How does a small protein hold on to a surface where greasy side chains lie among charged ones? It must cover the nonpolar groups without stranding a charge away from water. That is the problem at this largely helical site on a fungal trafficking protein particle complex subunit, and the binder is a nanobody.

Target sequence: MSSYYFAIVGATDNPIYETEIIPSSRSSALVDSNRQRDEHKHLNQFIIHAALDVVEEYQWNTTAMYLKSIDRFNEFYVSCFVTAGNVKFMLLHDQKSEDSIKQFFTEVYELYVKILMNPFYEKNSTITNPSFDNRIKLAARRFL

Starting nanobody: EVQLVESGGGLVQAGGSLRLSCVASGILVELHMLAWYRQPPGNERDWVATIWRKRSDYADSVKGRFTVSRDNAKNTLYLQMNSLEPEDTATYYCWDYYAKIWGQGTLVTVSS

Co-folded model of the target and the binder:
């Protein structure tokens, strides 16, 4: 099965955080050269950033932060959660359970708010905290 | 039936320019995610550029020199290649990410 791709994107379309979420079933026979990983990463980033144009149109149609699935590419969907500060959580996935995606985003939001509580964290800057990265990946394992 | 047909390749001296075309049938280029790839002699096929909706992206090796575009009325994808180098010598292919179809390719040879 293909991997999921998760990104947190700031108001200037800058990546704040990004990670590939690779299920254990991917252990089948994919030889990941540096070039193949770079190509997959570029495509995922391109799909996510193209979906931001749809988010801008769609977010005015609702007061909810969780926007559900807002875009599609082939067998994959892009789901979005938008914070009050216009920071977007973007997930490229083929998950069938909308509730699972909502639970994942909700936990990500709680973790993100803790980052914002640090007065030295500059808004829209990259999150490099390893604890944050580990908790995102743990949340993905639990819910996705 | 989906078809992609590349043209515009040829021999050019270093520093020169070429424009490649990829004429599509069976799809609308404005609705699909399309890309250019190239295969240098004896090497694997490398990604060059992608266009989808209003966005484009480029491999680092061609950024600033190549421009991907399309003409929706002619249903054609273009690659404008400027400041060509011998390392750009390759067969150039267009690719449709949705239909998963390659064109036949067009050969570009850049001489020093």
């Amino acid at each position: 099965m293909s991997s999921y791709y998760f990104a947190i994107v700031g108001a200037t379309d800058n990546p704040i955080y990004e990670t590939e979420i690779i299920p254990s079933s991917r252990s089948s026979a994919l030889v990941d050269s540096n070039r193949q990983r770079d190509e997959h990463k570029h495509l995922n980033q391109f799909i996510i950033h193209a979906a931001l144009d749809v988010v801008e149109e769609y977010q005015w149609n609702t007061t909810a932060m969780y926007l559900k699935s807002i875009d599609r590419f082939n067998e994959f969907y892009v789901s979005c959660f938008v914070t009050a500060g216009n920071v977007k959580f973007m997930l490229l996935h083929d998950q069938k359970s909308e509730d699972s995606i909502k639970q994942f985003f909700t936990e990500v939001y709680e973790l993100y708010v803790k980052i914002l509580m640090n007065p030295f964290y500059e808004k829209n800057s990259t999150i490099t905290n390893p604890s944050f990265d580990n908790r995102i990946k743990l949340a993905a394992r639990r819910f996705l | 039936e989906v078809q992609l047909v590349e043209s515009g390749g040829g021999l050019v001296q270093a520093g020169g320019s070429l424009r490649l075309s990829c004429v599509a049938s069976g799809i609308l280029v404005e609705l699909h995610m399309l890309a250019w790839y190239r295969q240098p002699p004896g090497n694997e096929r490398d990604w060059v550029a992608t266009i989808w909706r209003k966005r484009s992206d480029y491999a680092d090796s061609v950024k600033g020199r190549f421009t991907v575009s399309r003409d929706n009325a002619k249903n054609t994808l273009y690659l404008q290649m400027n400041s060509l180098e011998p390392e750009d010598t390759a067969t150039y292919y267009c690719w449709d990410y949705y239909a998963k179809i390659w064109g036949q390719g067009t050969l570009v040879t850049v001489s020093s």

Every structure and outcome here is computed from models of the interface, not measured. Residues are numbered sequentially along each chain, not by an antibody scheme. Substitutions are always in the binder, and each design is built on the best so far, called the reference.

## Design 1

What follows from V29I, M33I and W52G? Binder Val29 has no steady partner, Met33 rests on target Leu43, Phe46 and Phe73, and Trp52 covers target Phe46, Ile47, Ala50 and Phe73.

Prediction: The complex is greatly destabilized, and no reliable pose emerges. Losing the indole ring probably uncovers the hydrophobic patch, though the other substitutions may contribute.

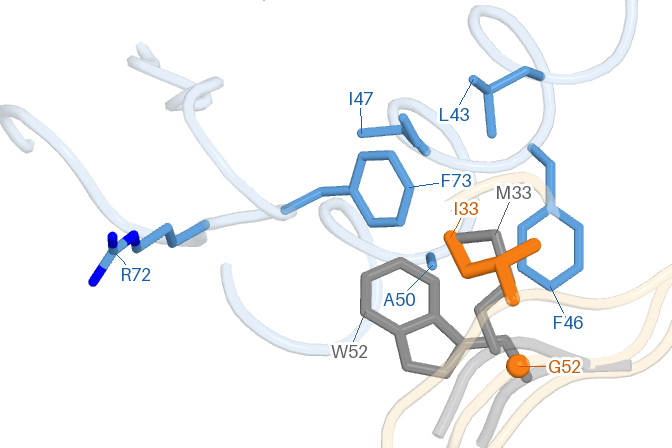
M33I and W52G, with old side chains gray, new ones orange, and target residues including Phe46 and Phe73 blue. In every panel, a dashed line is a polar contact in that particular model; only those that persist from model to model count as bonds in the text.

## Design 2

What if the same two binder residues, both touching target Phe46 and Phe73, become valine through M33V and W52V?

Prediction: This pair strongly destabilizes the complex. The binder cannot be placed with confidence, perhaps because valine is too short to reach across the patch.

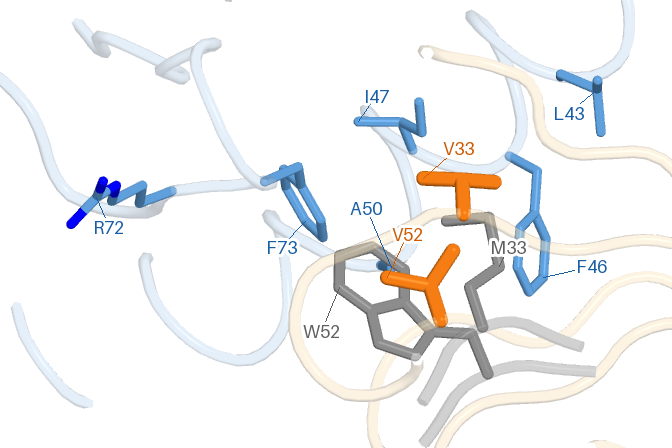
W52V and M33V beside target Leu43, Phe46 and Phe73.

## Design 3

How do T50S and R55Y fare in CDR2? Binder Thr50 touches target Phe46. Binder Arg55 lies along target Phe46, His49 and Ala50, bonding to the His49 backbone and pairing with Asp53.

Prediction: Destabilization is large, with no dependable pose. Tyrosine cannot form arginine's salt bridge and serine lacks threonine's methyl group, so either loss could matter.

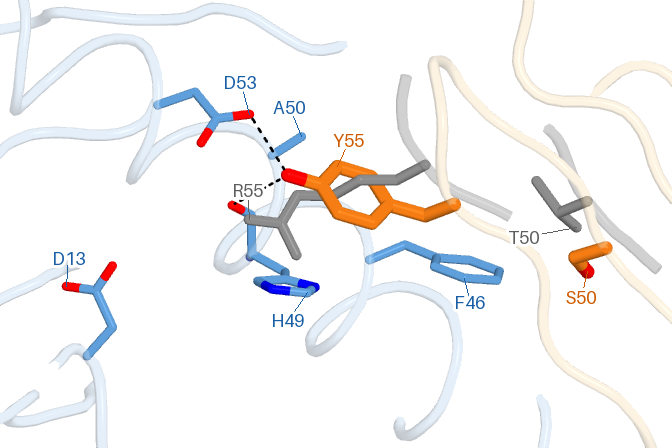
R55Y and T50S near target Phe46, His49 and Asp53.

## Design 4

What do D57F and A99S do? Binder Asp57, in CDR2, sits against target Phe46, while Ala99 in CDR3 makes no lasting contact.

Prediction: They stabilize the complex, and both enter the reference. Phe57 meets target Phe46 and His49, and a ring plausibly suits these neighbours better than a carboxylate. Binder Trp47 gains target Phe46 as Trp52 leaves it, and binder Tyr37 and Trp95 reach target Glu39. The framework's salt bridges to target Arg35 disappear.

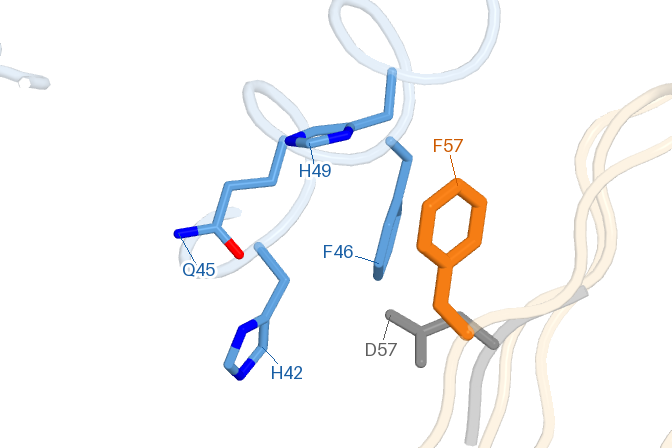
D57F among target His42, Phe46 and His49.

## Design 5

What happens with T50L and F57L? Both original binder residues touch target Phe46, and Phe57 also touches target His49.

Prediction: The leucines destabilize the complex severely. Both contact target Phe46, but Leu57 trades target His49 for His42, and binder Trp47 loses Phe46. Crowding at position 50 or the missing ring could be responsible.

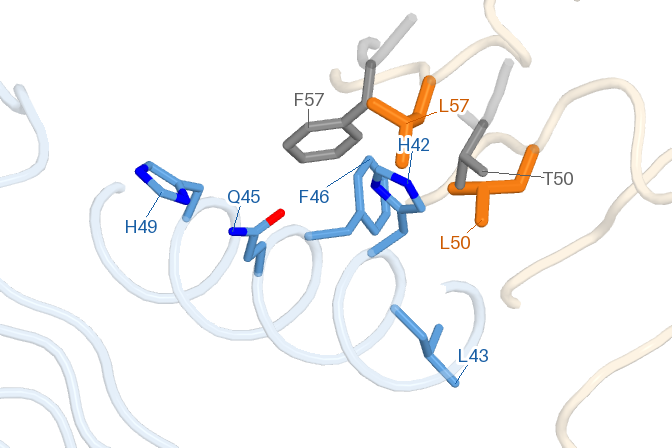
F57L and T50L with target His42, Phe46 and His49.

## Design 6

Where do W52F and F57D lead? Binder Trp52 now rests on target Ala50 and Phe73, and Phe57 on target Phe46 and His49.

Prediction: The complex is much less stable. Phe52 touches target Phe46 and Ala50 but misses Phe73, and Asp57 keeps only Phe46. Salt bridges to target Arg35 return, apparently without repaying the lost packing.

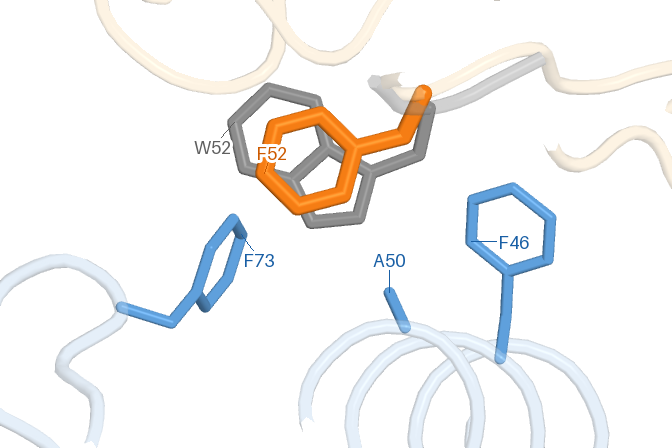
W52F beside target Phe46, Ala50 and Phe73.

## Design 7

What about R53L, R55K and Y98W? Binder Arg53 pairs with target Asp71, Arg55 engages target Asp13, Asp53 and His49, and Tyr98 leans on target Asn74.

Prediction: Together they greatly destabilize the complex, leaving its geometry uncertain. Leucine removes a charge, and lysine may not reproduce arginine's spread of hydrogen bonds, but no single cause is isolated.

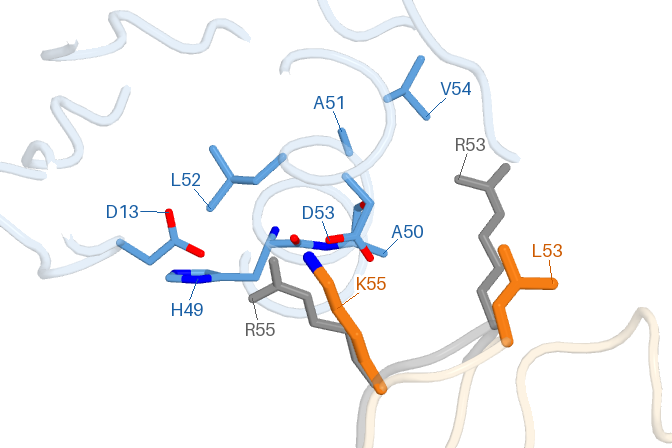
R55K and R53L overlaid on the reference pose, near target Asp13, His49 and Asp53.

## Design 8

How does the complex respond to L31S, W52L and F57D? Binder Leu31 has no regular contact, Trp52 meets target Ala50 and Phe73, and Phe57 meets target Phe46 and His49.

Prediction: Stability is essentially unchanged, and the reference stays. Leu52 touches target Phe46 and Ala50, Asp57 touches Phe46, and Ser31 stays free. Binder Met33 gains target Ile47, and Arg53 bonds to the target's Ala50 backbone. These gains may compensate, though the contacts do not fully explain the contrast with design 6.

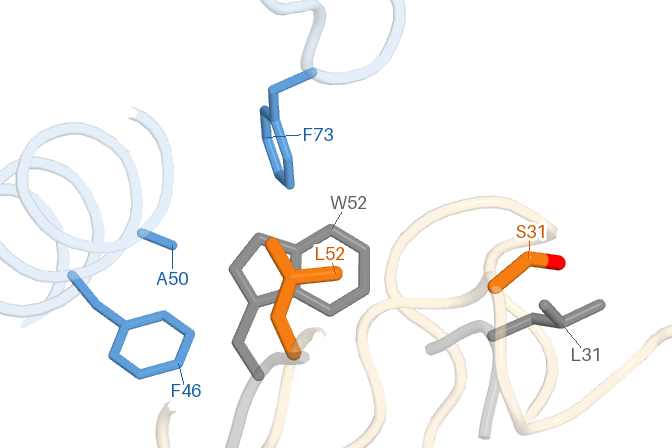
W52L and L31S with target Phe46, Ala50 and Phe73.

## Design 9

What comes of M33F, W52L and F57H? Binder Met33 contacts target Leu43, Phe46 and Phe73, while Trp52 and Phe57 extend the coverage to target Ala50 and His49.

Prediction: A large destabilization follows, without a trustworthy pose. Since design 8 tolerates Leu52, suspicion falls on the rigid bulk of Phe33 or the polarity of His57.

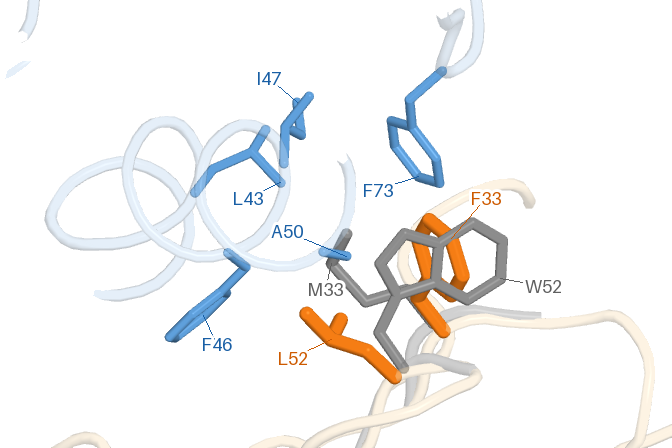
M33F and W52L overlaid on the reference pose, near target Leu43, Phe46 and Phe73.

## Design 10

What is the effect of V29L and W52Y? Binder Val29 in CDR1 has no steady contact, and Trp52 lies on target Ala50 and Phe73.

Prediction: The complex is stabilized, and both substitutions carry forward. Tyr52 keeps the same partners, Leu29 finds none, and binder Met33 adds target Ile47. The smaller ring may let the patch close more snugly, although Leu29 could help indirectly.

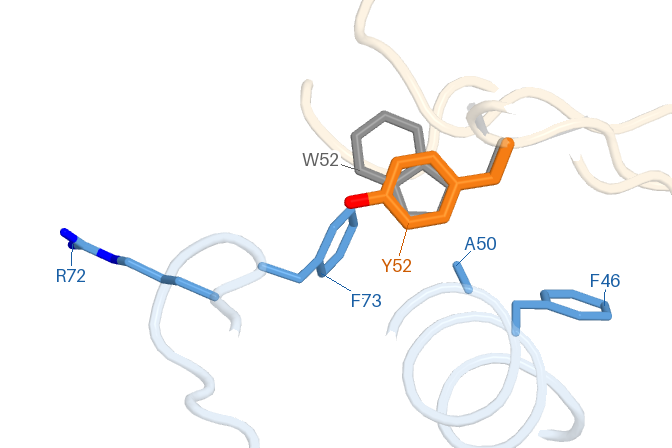
W52Y next to target Ala50 and Phe73.

## Design 11

What changes with L28I, L34M and Y98N? Neither CDR1 leucine steadily touches the target, whereas binder Tyr98 rests against target Phe73 and Asn74.

Prediction: These substitutions stabilize the complex, and all join the reference. Asn98 keeps target Phe73 and hydrogen-bonds to Asn74 through both backbone and side chain. That polar pairing is the likeliest reason, but Ile28 and Met34, still without contacts, may influence loop shape.

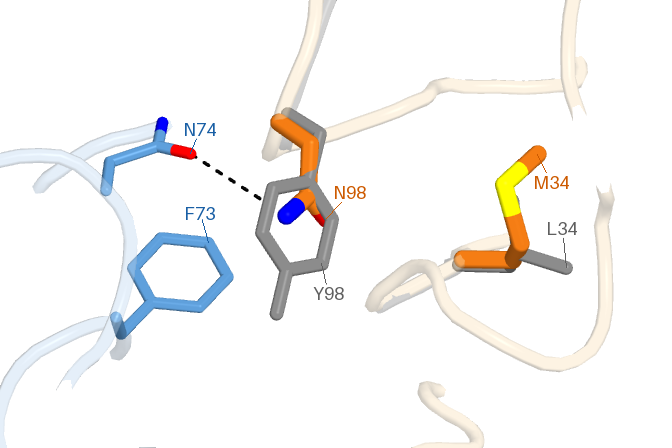
Y98N and L34M with target Phe73 and Asn74.

## Design 12

What if Y52W and F57D restore two starting residues? Binder Tyr52 covers target Ala50 and Phe73, and Phe57 covers target Phe46 and His49.

Prediction: The reversal destabilizes the complex. Trp52 adds target Phe46, but Asp57 misses His49, and the packing on target Glu39 gives way to Arg35 salt bridges. This mirrors design 4, suggesting that position 57 drives the exchange.

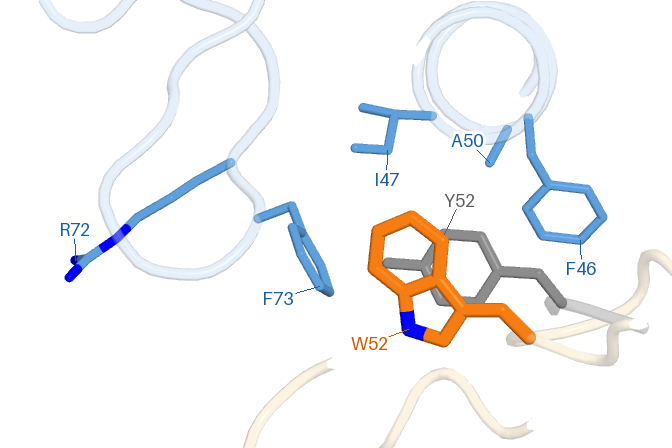
Y52W against target Phe46, Ala50 and Phe73.

## Design 13

How do M33I and F57D play out? Binder Met33 spans target Leu43, Phe46, Ile47 and Phe73, and Phe57 adjoins target Phe46 and His49.

Prediction: They sharply destabilize the complex. The binder shifts, with Ile33 retaining only target Ile47 and Phe73, and Asp57 only Phe46. Branched isoleucine probably lacks methionine's reach, compounding the loss of the ring.

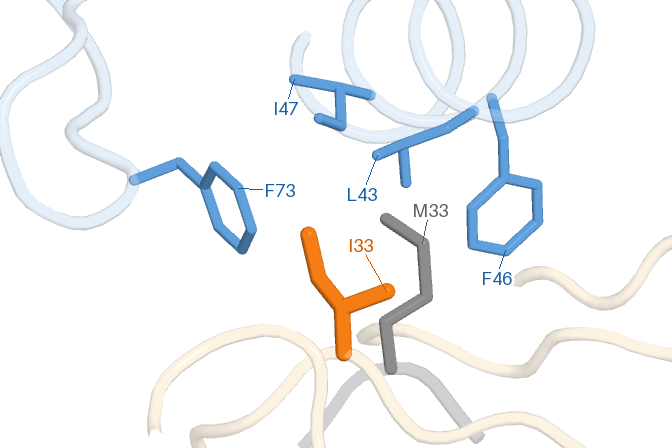
M33I amid target Leu43, Phe46, Ile47 and Phe73.

## Design 14

What results from T50V, F57L and N98S? Binder Thr50 touches target Phe46, Phe57 touches target Phe46 and His49, and Asn98 engages target Phe73 and Asn74.

Prediction: The complex is heavily destabilized. Val50 and Leu57 contact only target Phe46, and Ser98 keeps a hydrogen bond to Asn74 but loses the backbone bond and Phe73. Several modest losses may add up.

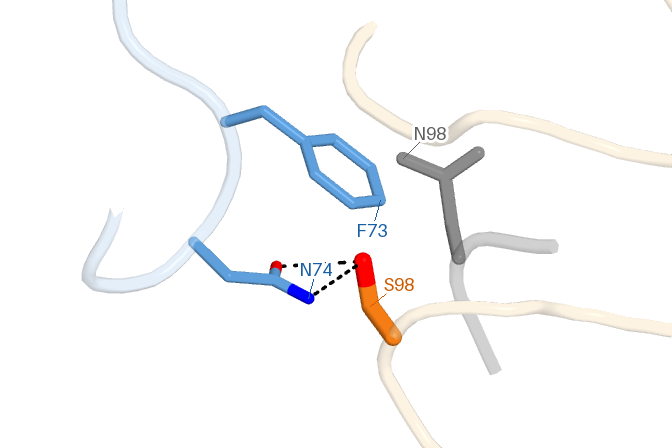
N98S beside target Phe73 and Asn74.

## Design 15

And Y52L with Y97R? Binder Tyr52 meets target Ala50 and Phe73, while Tyr97 in CDR3 lies on target Leu43, Phe46 and Phe73.

Prediction: Strong destabilization results, and no convincing pose is found. Leu52 is tolerated in another setting, so a charge aimed at the nonpolar cluster is the likelier cause.

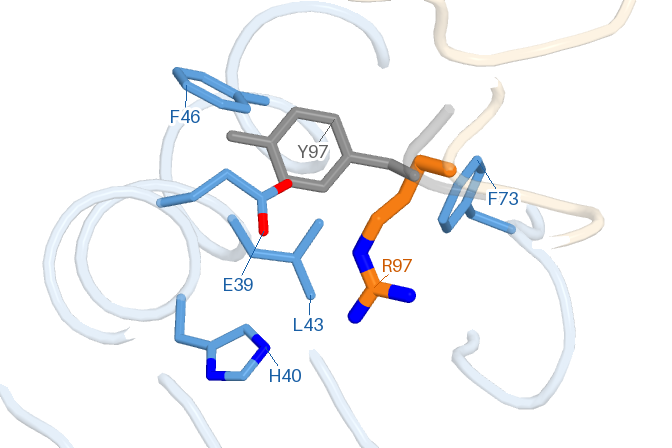
Y97R near target Leu43, Phe46 and Phe73.

## Design 16

What do Y52E, R53W and F57Y bring? Binder Tyr52 contacts target Ala50 and Phe73, Arg53 pairs with target Asp71, and Phe57 contacts target Phe46 and His49.

Prediction: They greatly destabilize the complex, and the binder's placement is unresolved. Adding an acid while removing a base probably suits this partly greasy, partly acidic surface poorly.

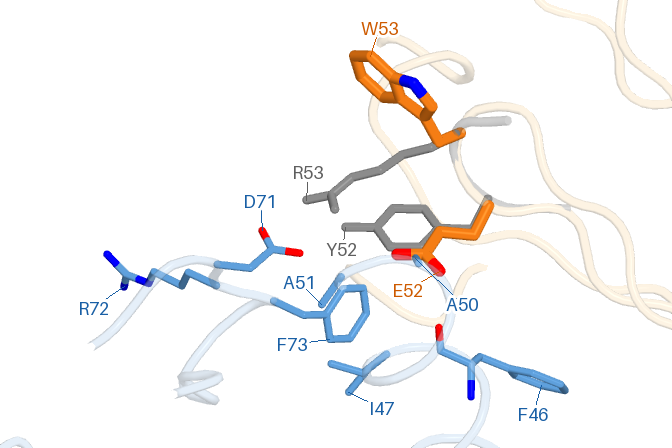
R53W and Y52E overlaid on the reference pose, near target Ala50, Asp71 and Phe73.

## Design 17

How do T50H and Y97L compare with the reference? Binder Thr50 abuts target Phe46, and Tyr97 spans target Leu43, Phe46 and Phe73.

Prediction: The complex is far less stable. His50 touches target Leu43 and Phe46, but Leu97 reaches only Leu43. Lost ring-to-ring packing is a plausible cause, as is histidine's bulk.

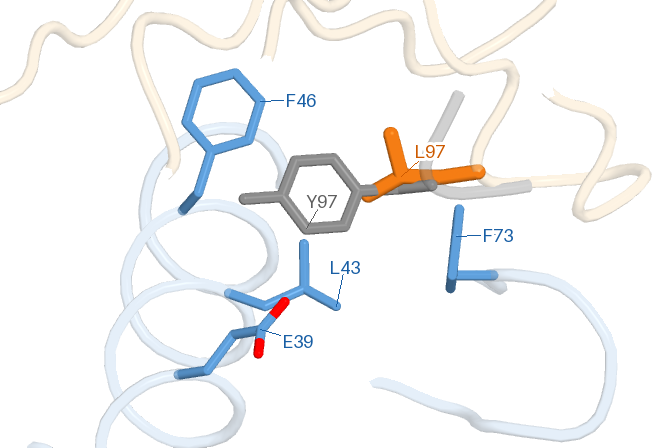
Y97L facing target Leu43, Phe46 and Phe73.

## Design 18

What happens with M33I and Y97H? Both original binder residues contact target Leu43, Phe46 and Phe73, and Met33 also reaches target Ile47.

Prediction: This pair severely destabilizes the complex. Ile33 keeps target Phe46 and Phe73, His97 keeps only Leu43, and binder Tyr52 loses Phe73. The shorter side chains seem to leave the cluster incompletely covered.

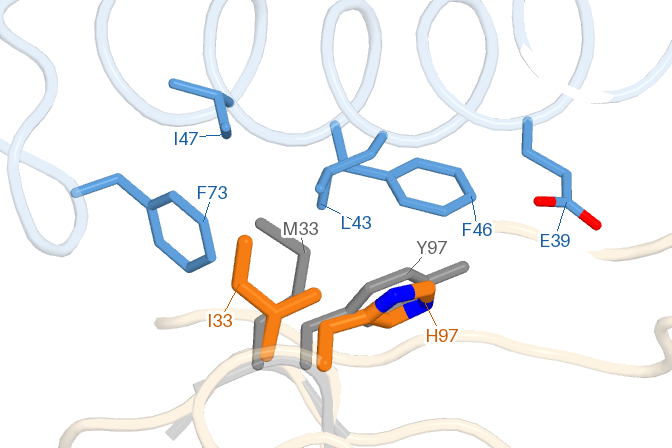
M33I and Y97H around target Leu43, Phe46 and Phe73.

## What this target wants

Design 11 is the best overall, carrying L28I, V29L, L34M, W52Y, D57F, Y98N and A99S. Its interface is modelled with confidence, and its complex is predicted to be far more stable than the starting one.

Final nanobody: EVQLVESGGGLVQAGGSLRLSCVASGIILELHMMAWYRQPPGNERDWVATIYRKRSFYADSVKGRFTVSRDNAKNTLYLQMNSLEPEDTATYYCWDYNSKIWGQGTLVTVSS

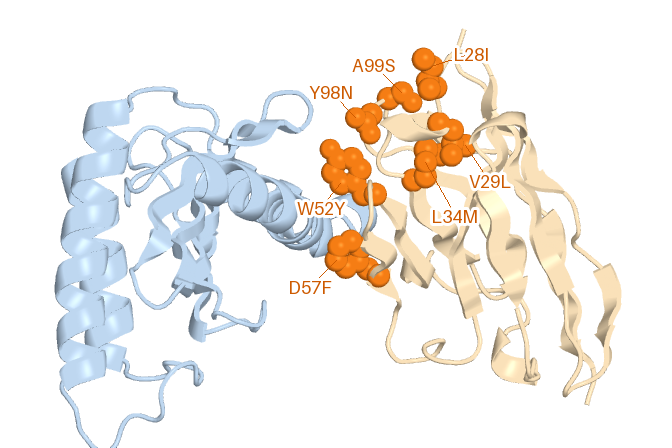
The whole final complex, with the target pale blue, the binder pale orange and side chains that differ from the start as orange spheres.

The predictions favor close nonpolar coverage of target Leu43, Phe46, Ile47 and Phe73, supplied by the binder's flexible Met33 and aromatic Tyr97, with small Thr50 alongside. They favor phenylalanine at binder position 57, against target Phe46 and His49, and tyrosine at 52, although tryptophan and leucine are workable there in some combinations.

Around that core, they favor matched polar groups: binder Arg53 for target Asp71, Arg55 for target Asp13 and Asp53, and Asn98 for target Asn74. Salt bridges to target Arg35 appear dispensable.

Because substitutions always come in groups, each preference is an inference. On that evidence, the predictions weigh against shortened or charged side chains over the central cluster, added bulk at binder positions 33 and 50, and replacing either CDR2 arginine.